Designing a minibinder against endoribonuclease YbeY

How can a small helical protein cover a surface that mixes oily side chains, exposed backbone and charges of both signs? This site on endoribonuclease YbeY from Candidatus Buchananbacteria poses that problem for a 65-residue minibinder. All structures and binding outcomes here come from computation, and none is measured.

Target sequence: MINFEVNQQAGKIIPKSSFHQWLNKISKELKFKWPAKVSIAIVGNQTIKKLNQIYRGKNQVTDVLSFSEGDNRRLNLKSSTPIYLGEVIICYPQAVKQAKQNGQTVFKELELLFIHGILHLLGYDHEKPRQTGVMRRLEQKILAKSRL

Starting binder: MESPREKEIRRAIARALAYLLAGNMSNERIKRRIKRIAEIDSELFRKIAKEAVEISPRLAWLLED

Folding the sequences together gives this model.
């Protein structure tokens, strides 16, 4: 249902089957039925700092940045053309660092960052404290979901 | 004190870089979107684009035409 393109420039190769699994878990939990596409890049520290500096004026590493196609909170129900969700840019070295800090595998940390990025593209923002708690619970629910 | 217009331009330029990093975007679609945003305030666009090109020379095409 949600298709993807990925360009990995950093870290150990993430199999395409992993992205399929992660997207299936997200689609199942959200009951997302529409054809869609997302663009994914896995990058290093230098690259994401440049992107963050352009976007937010911060010459700092961050773990994930996402860019939606616009206001994605409303789906186009009348189109058979795949919905373009936008871009998710993940910093692999930062995921390694956070995995170590959190006592998690790098794979699990990458999955969490990916889920976070996709939910952001779908309009699950942290605008209010209650919404932040809801988004975190949803992330954990998706993360715990068995493979299909 | 960044204006809403400045934030809009920064987001558009950053997204152009994100498209290039993801490796699956038509150059014409990116160029068309950037052209529309640049037409709104071309002087402000060029100022921010010059900053972005200094950060990432891959964006040099923003200053063409």
């Amino acid at each position: 249902m949600i298709n993807f393109e990925v360009n990995q420039q950093a870290g150990k190769i993430i199999p395409k089957s992993s992205f399929h699994q992660w997207l299936n878990k997200i689609s199942k939990e959200l009951k997302f039925k529409w054809p869609a596409k997302v663009s994914i890049a896995i990058v290093g520290n230098q690259t994401i700092k440049k992107l963050n500096q352009i976007y937010r004026g911060k010459n700092q590493v961050t773990d994930v940045l996402s860019f939606s196609e616009g206001d994605n909170r409303r789906l186009n129900l009348k189109s058979s053309t795949p919905i373009y969700l936008g871009e998710v840019i993940i910093c692999y070295p930062q995921a390694v660092k956070q995995a170590k800090q959190n006592g998690q595998t790098v794979f699990k940390e990458l999955e969490l960052l990916f889920i976070h990025g996709i939910l952001h593209l779908l309009g699950y923002d942290h605008e209010k404290p209650r919404q932040t708690g809801v988004m975190r619970r949803l992330e954990q629910k998706i993360l715990a979901k068995s493979r299909l | 004190m960044e204006s809403p217009r400045e934030k809009e331009i920064r987001r558009a330029i950053a997204r152009a870089l994100a498209y290039l990093l993801a490796g699956n975007m038509s150059n014409e679609r990116i160029k068309r979107r950037i052209k529309r945003i640049a037409e709104i305030d071309s002087e402000l666009f060029r100022k921010i684009a010059k900053e972005a090109v200094e950060i990432s020379p891959r964006l040099a095409w923003l200053l063409e035409d």

The binder's first helix lies across target L51, I54, Y55, F67 and I89, beside the target's acidic E69 and E87. Its second helix reaches target E69, and its third rests on target K50, Q53 and I54. Mutations always refer to the binder, and each design is built on and compared with the template, the best design so far.

Problem: Is the R15Y/A18V/A22V design predicted to be a poorer binder than the template?

Solution: Yes, far poorer. In the first helix, tyrosine 15 trades salt bridges to target E69 and E87 for a hydrogen bond to E87. Valine 18 exchanges target E87 for L51, and valine 22 shifts from target S39 to N7 and A41. The branched valines may fit badly, but no single mutation can be blamed.

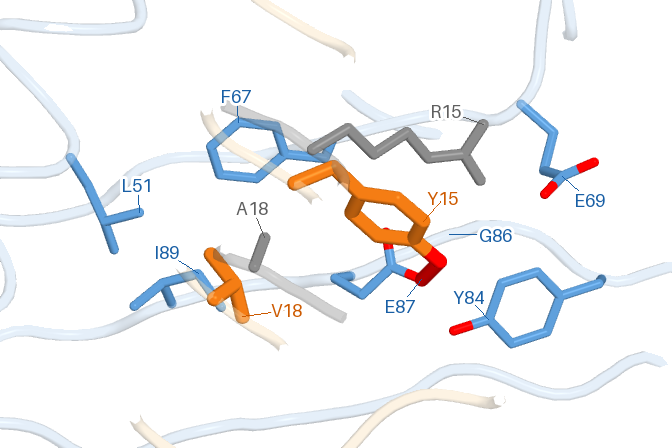
R15Y and A18V near target L51, F67, E69 and E87, with old side chains gray, new ones orange and target residues blue. These views use one predicted model apiece and draw its polar contacts as dashes; a bond that most other predictions lack is treated as absent in the text.

Problem: Is the modelled effect of R10N/A18Q/L21Q on affinity enhancing, neutral or detrimental?

Solution: Strongly detrimental, and no reliable bound arrangement emerges. In the template, binder A18 sits against target F67 and I89, and binder L21 against target T47. Polar glutamines may suit these spots poorly, though R10N could also be responsible.

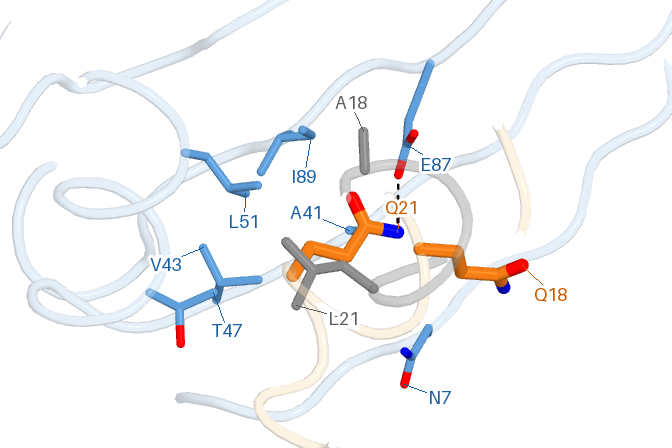
L21Q and A18Q near target N7, T47, L51 and I89.

Problem: What is the predicted consequence of R11E for target engagement?

Solution: Probably weaker engagement. Glutamate keeps this first-helix position against target Y55 but loses arginine's hydrogen bonds to target S68. A plausible cause is the negative charge it brings toward the target's acidic patch.

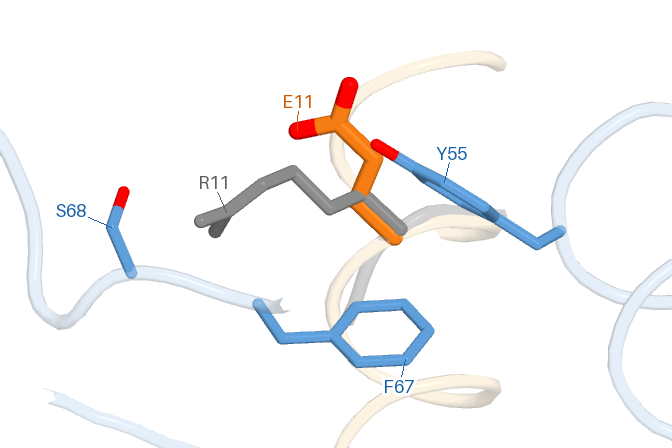
R11E beside target Y55, F67 and S68.

Problem: What consequence does R10E have for binding?

Solution: Predicted binding becomes much weaker, and the binder cannot be placed with confidence. Binder R10, in the first helix, only grazes target I54 and Y55, so its contacts do not explain so large a loss.

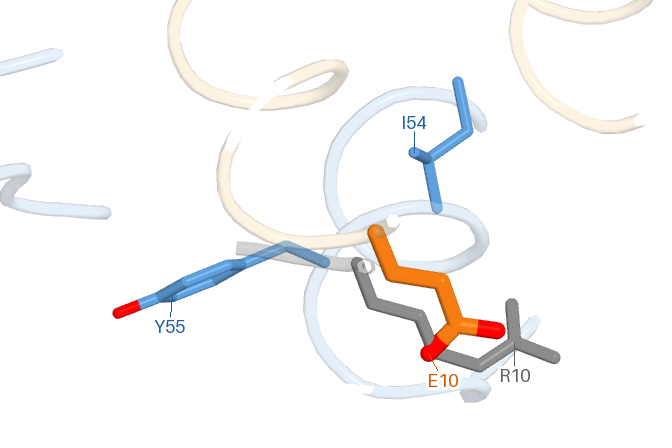
R10E beside target I54 and Y55.

Problem: Does R10F/A22K/S56A outperform the template in computed binding?

Solution: No, it underperforms badly, with no dependable docking. Binder A22 lies against target strand residue S39, where lysine may be too long. Binder R10 and loop residue S56 merely brush target I54, and the three effects cannot be separated.

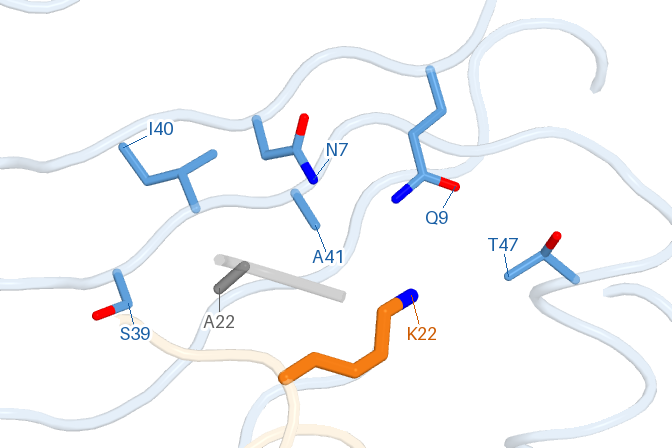
A22K, laid onto the earlier design's pose, near target N7, S39 and A41.

Problem: What happens to predicted binding when the binder carries R15H?

Solution: It probably stays level, and the template is kept. Histidine still touches target F67 and hydrogen-bonds to target E87. The salt bridges of position 15 disappear, as does that of binder R33, suggesting that a neutral polar contact can serve here.

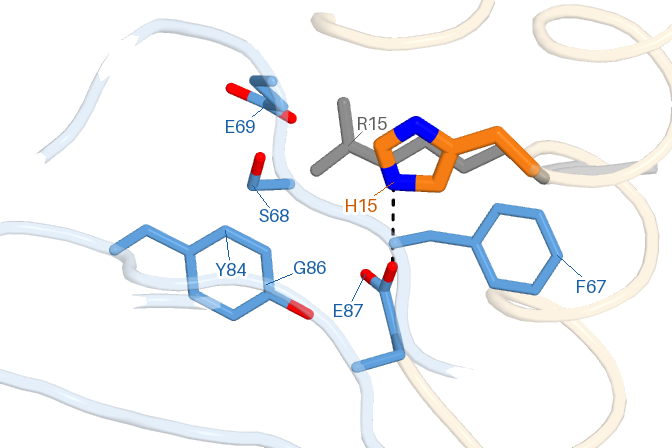
R15H among target F67, S68, E69 and E87.

Problem: Is the I55L design expected to bind more poorly than the template?

Solution: No, it is predicted to bind better and becomes the template. Leucine keeps the third helix against target K50, Q53 and I54 and adds a backbone hydrogen bond to K50. Binder R10 gains a hydrogen bond to the backbone of target Q53, while binder L21 loses its bond to target Q9. Moving the side-chain branch outward may let the helices settle together more comfortably.

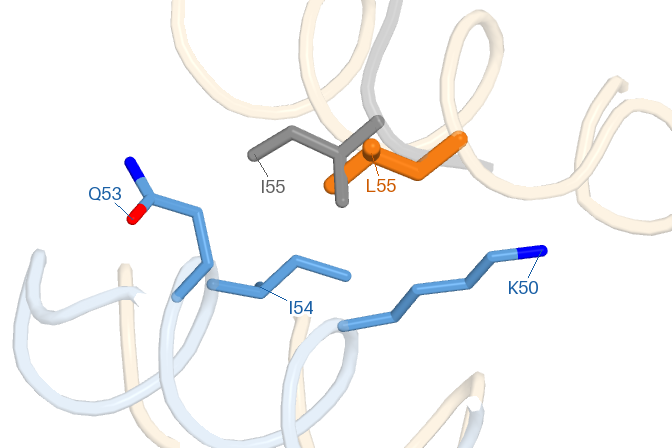
I55L beside target K50, Q53 and I54.

Problem: Is R11A/R15I/N24R enhancing, neutral or detrimental for computed affinity?

Solution: Very detrimental. Alanine 11 gives up the hydrogen bonds to target S68, and isoleucine 15 the salt bridges to target E69 and E87. Arginine 24, in a loop, newly pairs with target E5 and N7. Stripping polar contacts from two neighbouring helical turns may outweigh that gain.

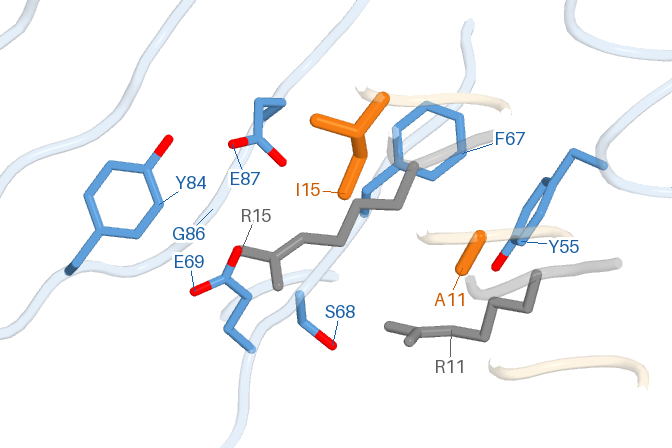
R15I and R11A near target Y55, S68, E69 and E87.

Problem: What is R15K predicted to do to target engagement?

Solution: Probably nothing, so the template retains arginine. Lysine preserves the salt bridges to target E69 and E87, as its charge would suggest. It also hydrogen-bonds to the backbone of target F67 and S68, without evident benefit.

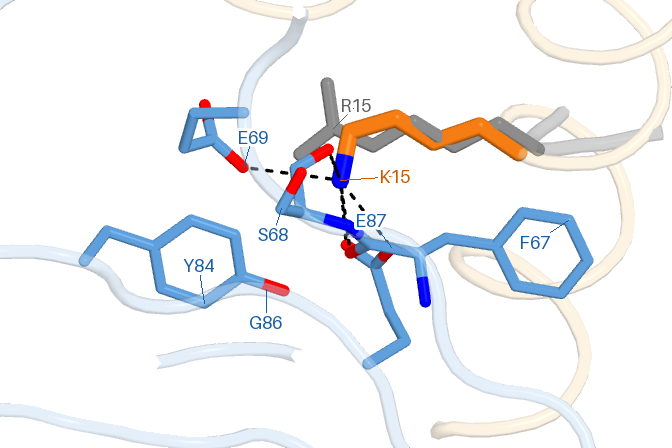
R15K among target F67, S68, E69 and E87.

Problem: What consequence does A14Q/Y19R/R33Y have for binding?

Solution: Modelled binding becomes far weaker, leaving the complex uncertain. In the template, binder A14 nestles among target I54, Y55 and F67, where glutamine probably lacks room. The design also removes binder R33's salt bridge to target E69 and alters binder Y19 near target E87, so the cause is unresolved.

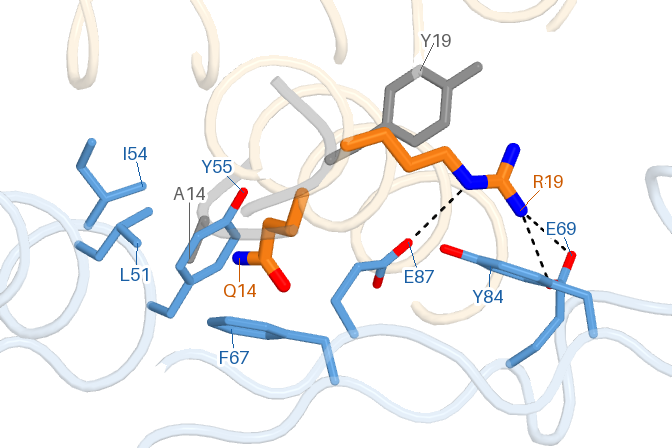
A14Q and Y19R near target I54, Y55, F67 and E87.

Problem: Does E2M outperform the template in predicted binding?

Solution: Yes, and it is carried forward. The glutamate in the binder's opening loop has no lasting target contact, whereas methionine lies against target R56. Its flexible, nonpolar chain may extend the interface along that arginine's hydrocarbon stem.

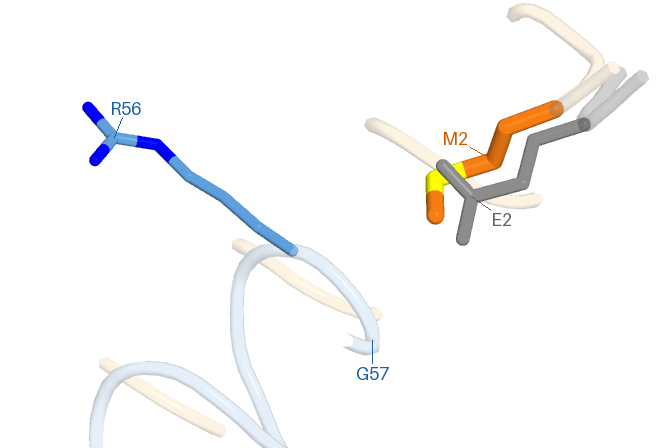
E2M beside target R56 and G57.

Problem: What happens to modelled binding when the binder carries L17Q?

Solution: It probably holds steady, and the mutation is not adopted. In the first helix, leucine touches target K50 and L51, while glutamine touches target L51 and I54. Elsewhere, a hydrogen bond to target Q9 returns and polar links to target E69 and K50 vanish, changes that may roughly cancel.

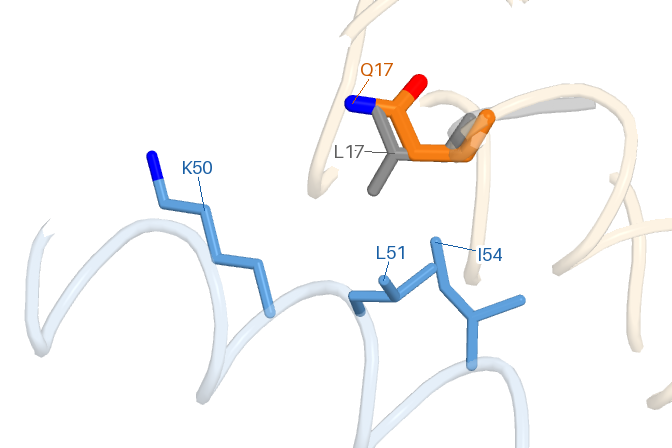
L17Q beside target K50, L51 and I54.

Problem: Is the A52R design a poorer predicted binder than the template?

Solution: Yes, much poorer, with no trustworthy bound structure. Alanine 52 holds the binder's third helix directly against target I54, and a long, charged arginine probably cannot fit that close nonpolar contact.

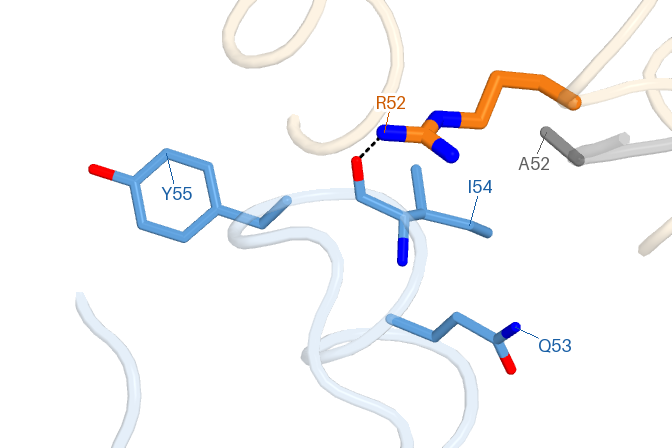
A52R near target Q53, I54 and Y55.

Problem: Is the computed effect of R10K on affinity enhancing, neutral or detrimental?

Solution: Sharply detrimental. In this template, binder R10 hydrogen-bonds to the backbone of target Q53 and I54 and leans on target Y55. Lysine hardly reaches the surface. Since both are positive, arginine's broad, hydrogen-donating guanidinium group seems to matter beyond its charge.

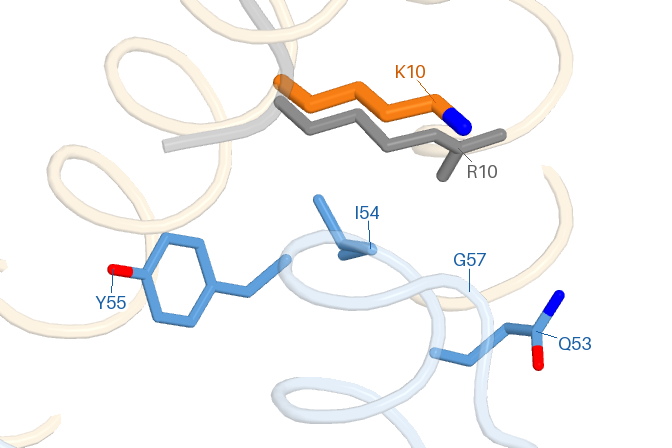
R10K near target Q53, I54 and Y55.

Problem: What is the predicted consequence of R11Q/Y19M/L62M for engagement?

Solution: Probably no change, and the template stands. Glutamine 11 stays on target Y55 without bonding to target S68, methionine 19 settles against target E87, and loop position 62 remains without a stable partner. The bonds to S68 look dispensable, unless another mutation compensates.

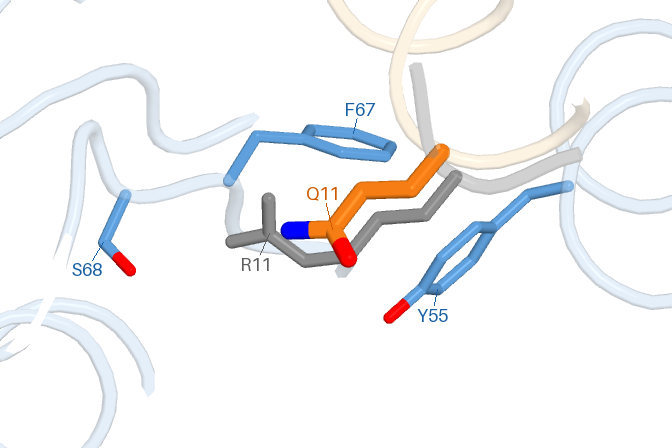
R11Q beside target Y55, F67 and S68.

Problem: What consequence does R15K/I30L/E51L have for binding?

Solution: Predicted binding becomes stronger, and all three enter the template. Lysine 15 keeps the salt bridges to target E69 and E87, while second-helix position 30 loses contact with target Y84. In the third helix, binder position 51 swaps a hydrogen bond to target Q53 for packing against target Q53 and I54. R15K alone is neutral on an earlier template, so this packing is a plausible source of the gain, though no design isolates it.

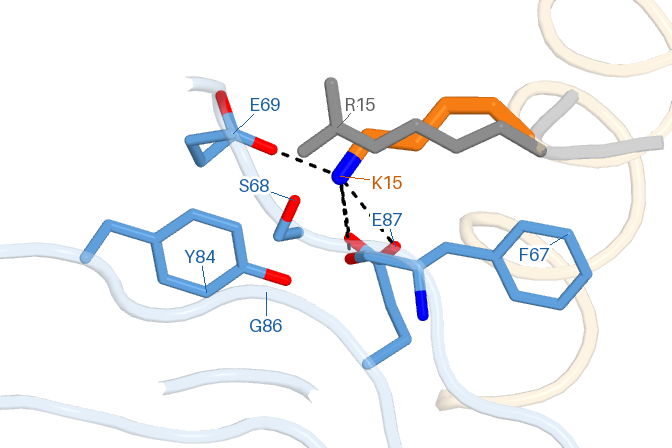
R15K near target F67, E69, Y84 and E87.

Problem: Does R11Q alone outperform the template in modelled binding?

Solution: No, they perform alike, and arginine stays. Glutamine again keeps target Y55 and drops the hydrogen bonds to target S68, and binder R33 loses its salt bridge. This supports charge, more than lost bonds, as the trouble with R11E.

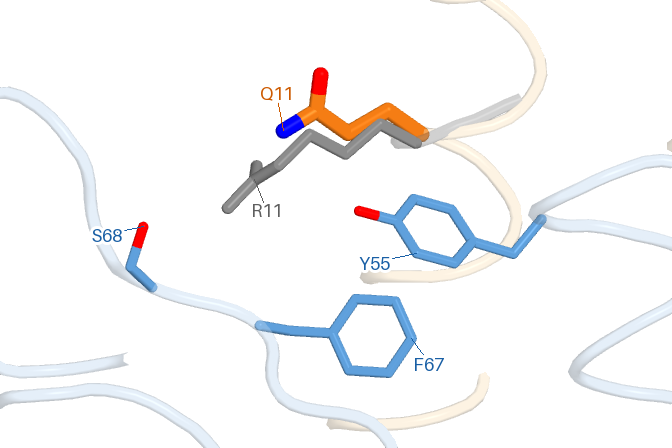
R11Q near target Y55, F67 and S68.

Problem: What happens to computed binding when the binder carries R11I?

Solution: It probably stays level, leaving the template unchanged. Isoleucine's side chain cannot hydrogen-bond to target S68 but still rests on target Y55, which appears to be enough here.

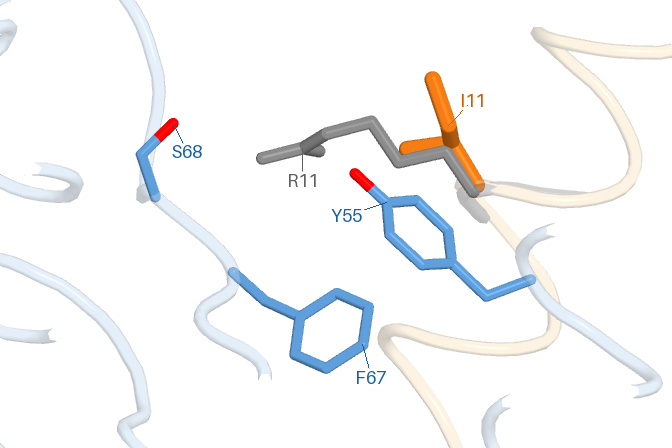
R11I beside target Y55, F67 and S68.

The best design overall carries E2M/R15K/I30L/E51L/I55L. It is predicted to bind far better than the starting binder, through a confidently modelled interface.

Final binder: MMSPREKEIRRAIAKALAYLLAGNMSNERLKRRIKRIAEIDSELFRKIAKLAVELSPRLAWLLED

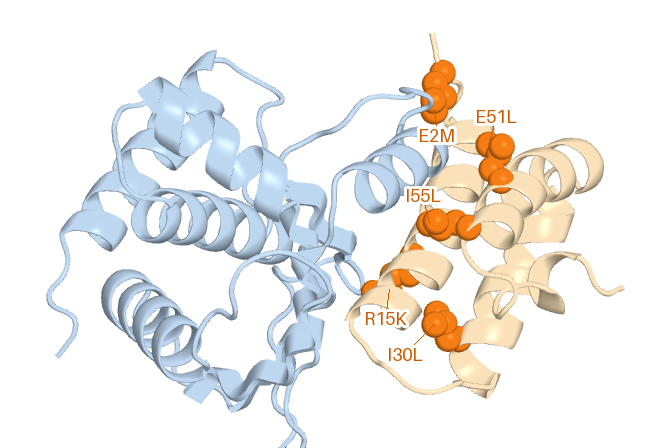
The whole final complex, with the target pale blue, the binder pale orange and side chains that differ from the start as orange spheres.

What does this target want from a binder? The predictions favor a first helix with arginine at 10, bonding to the backbone of target Q53 and I54. Alanines at binder 14, 18 and 22 appear to suit the close approach to target Y55, F67, I89 and S39, although that evidence comes from combined mutations. Binder 15 accepts lysine, arginine or histidine as a polar partner for target E87, and binder 11 accepts arginine, glutamine or isoleucine against target Y55.

Around that helix, the predictions favor nonpolar contacts: methionine at binder 2 against target R56, and leucine at binder 55, alanine at 52 and probably leucine at 51 along the target helix bearing K50, Q53 and I54. They disfavor replacing binder R10, even with lysine, placing glutamate at binder 11, and crowding binder 52 with a large, charged side chain.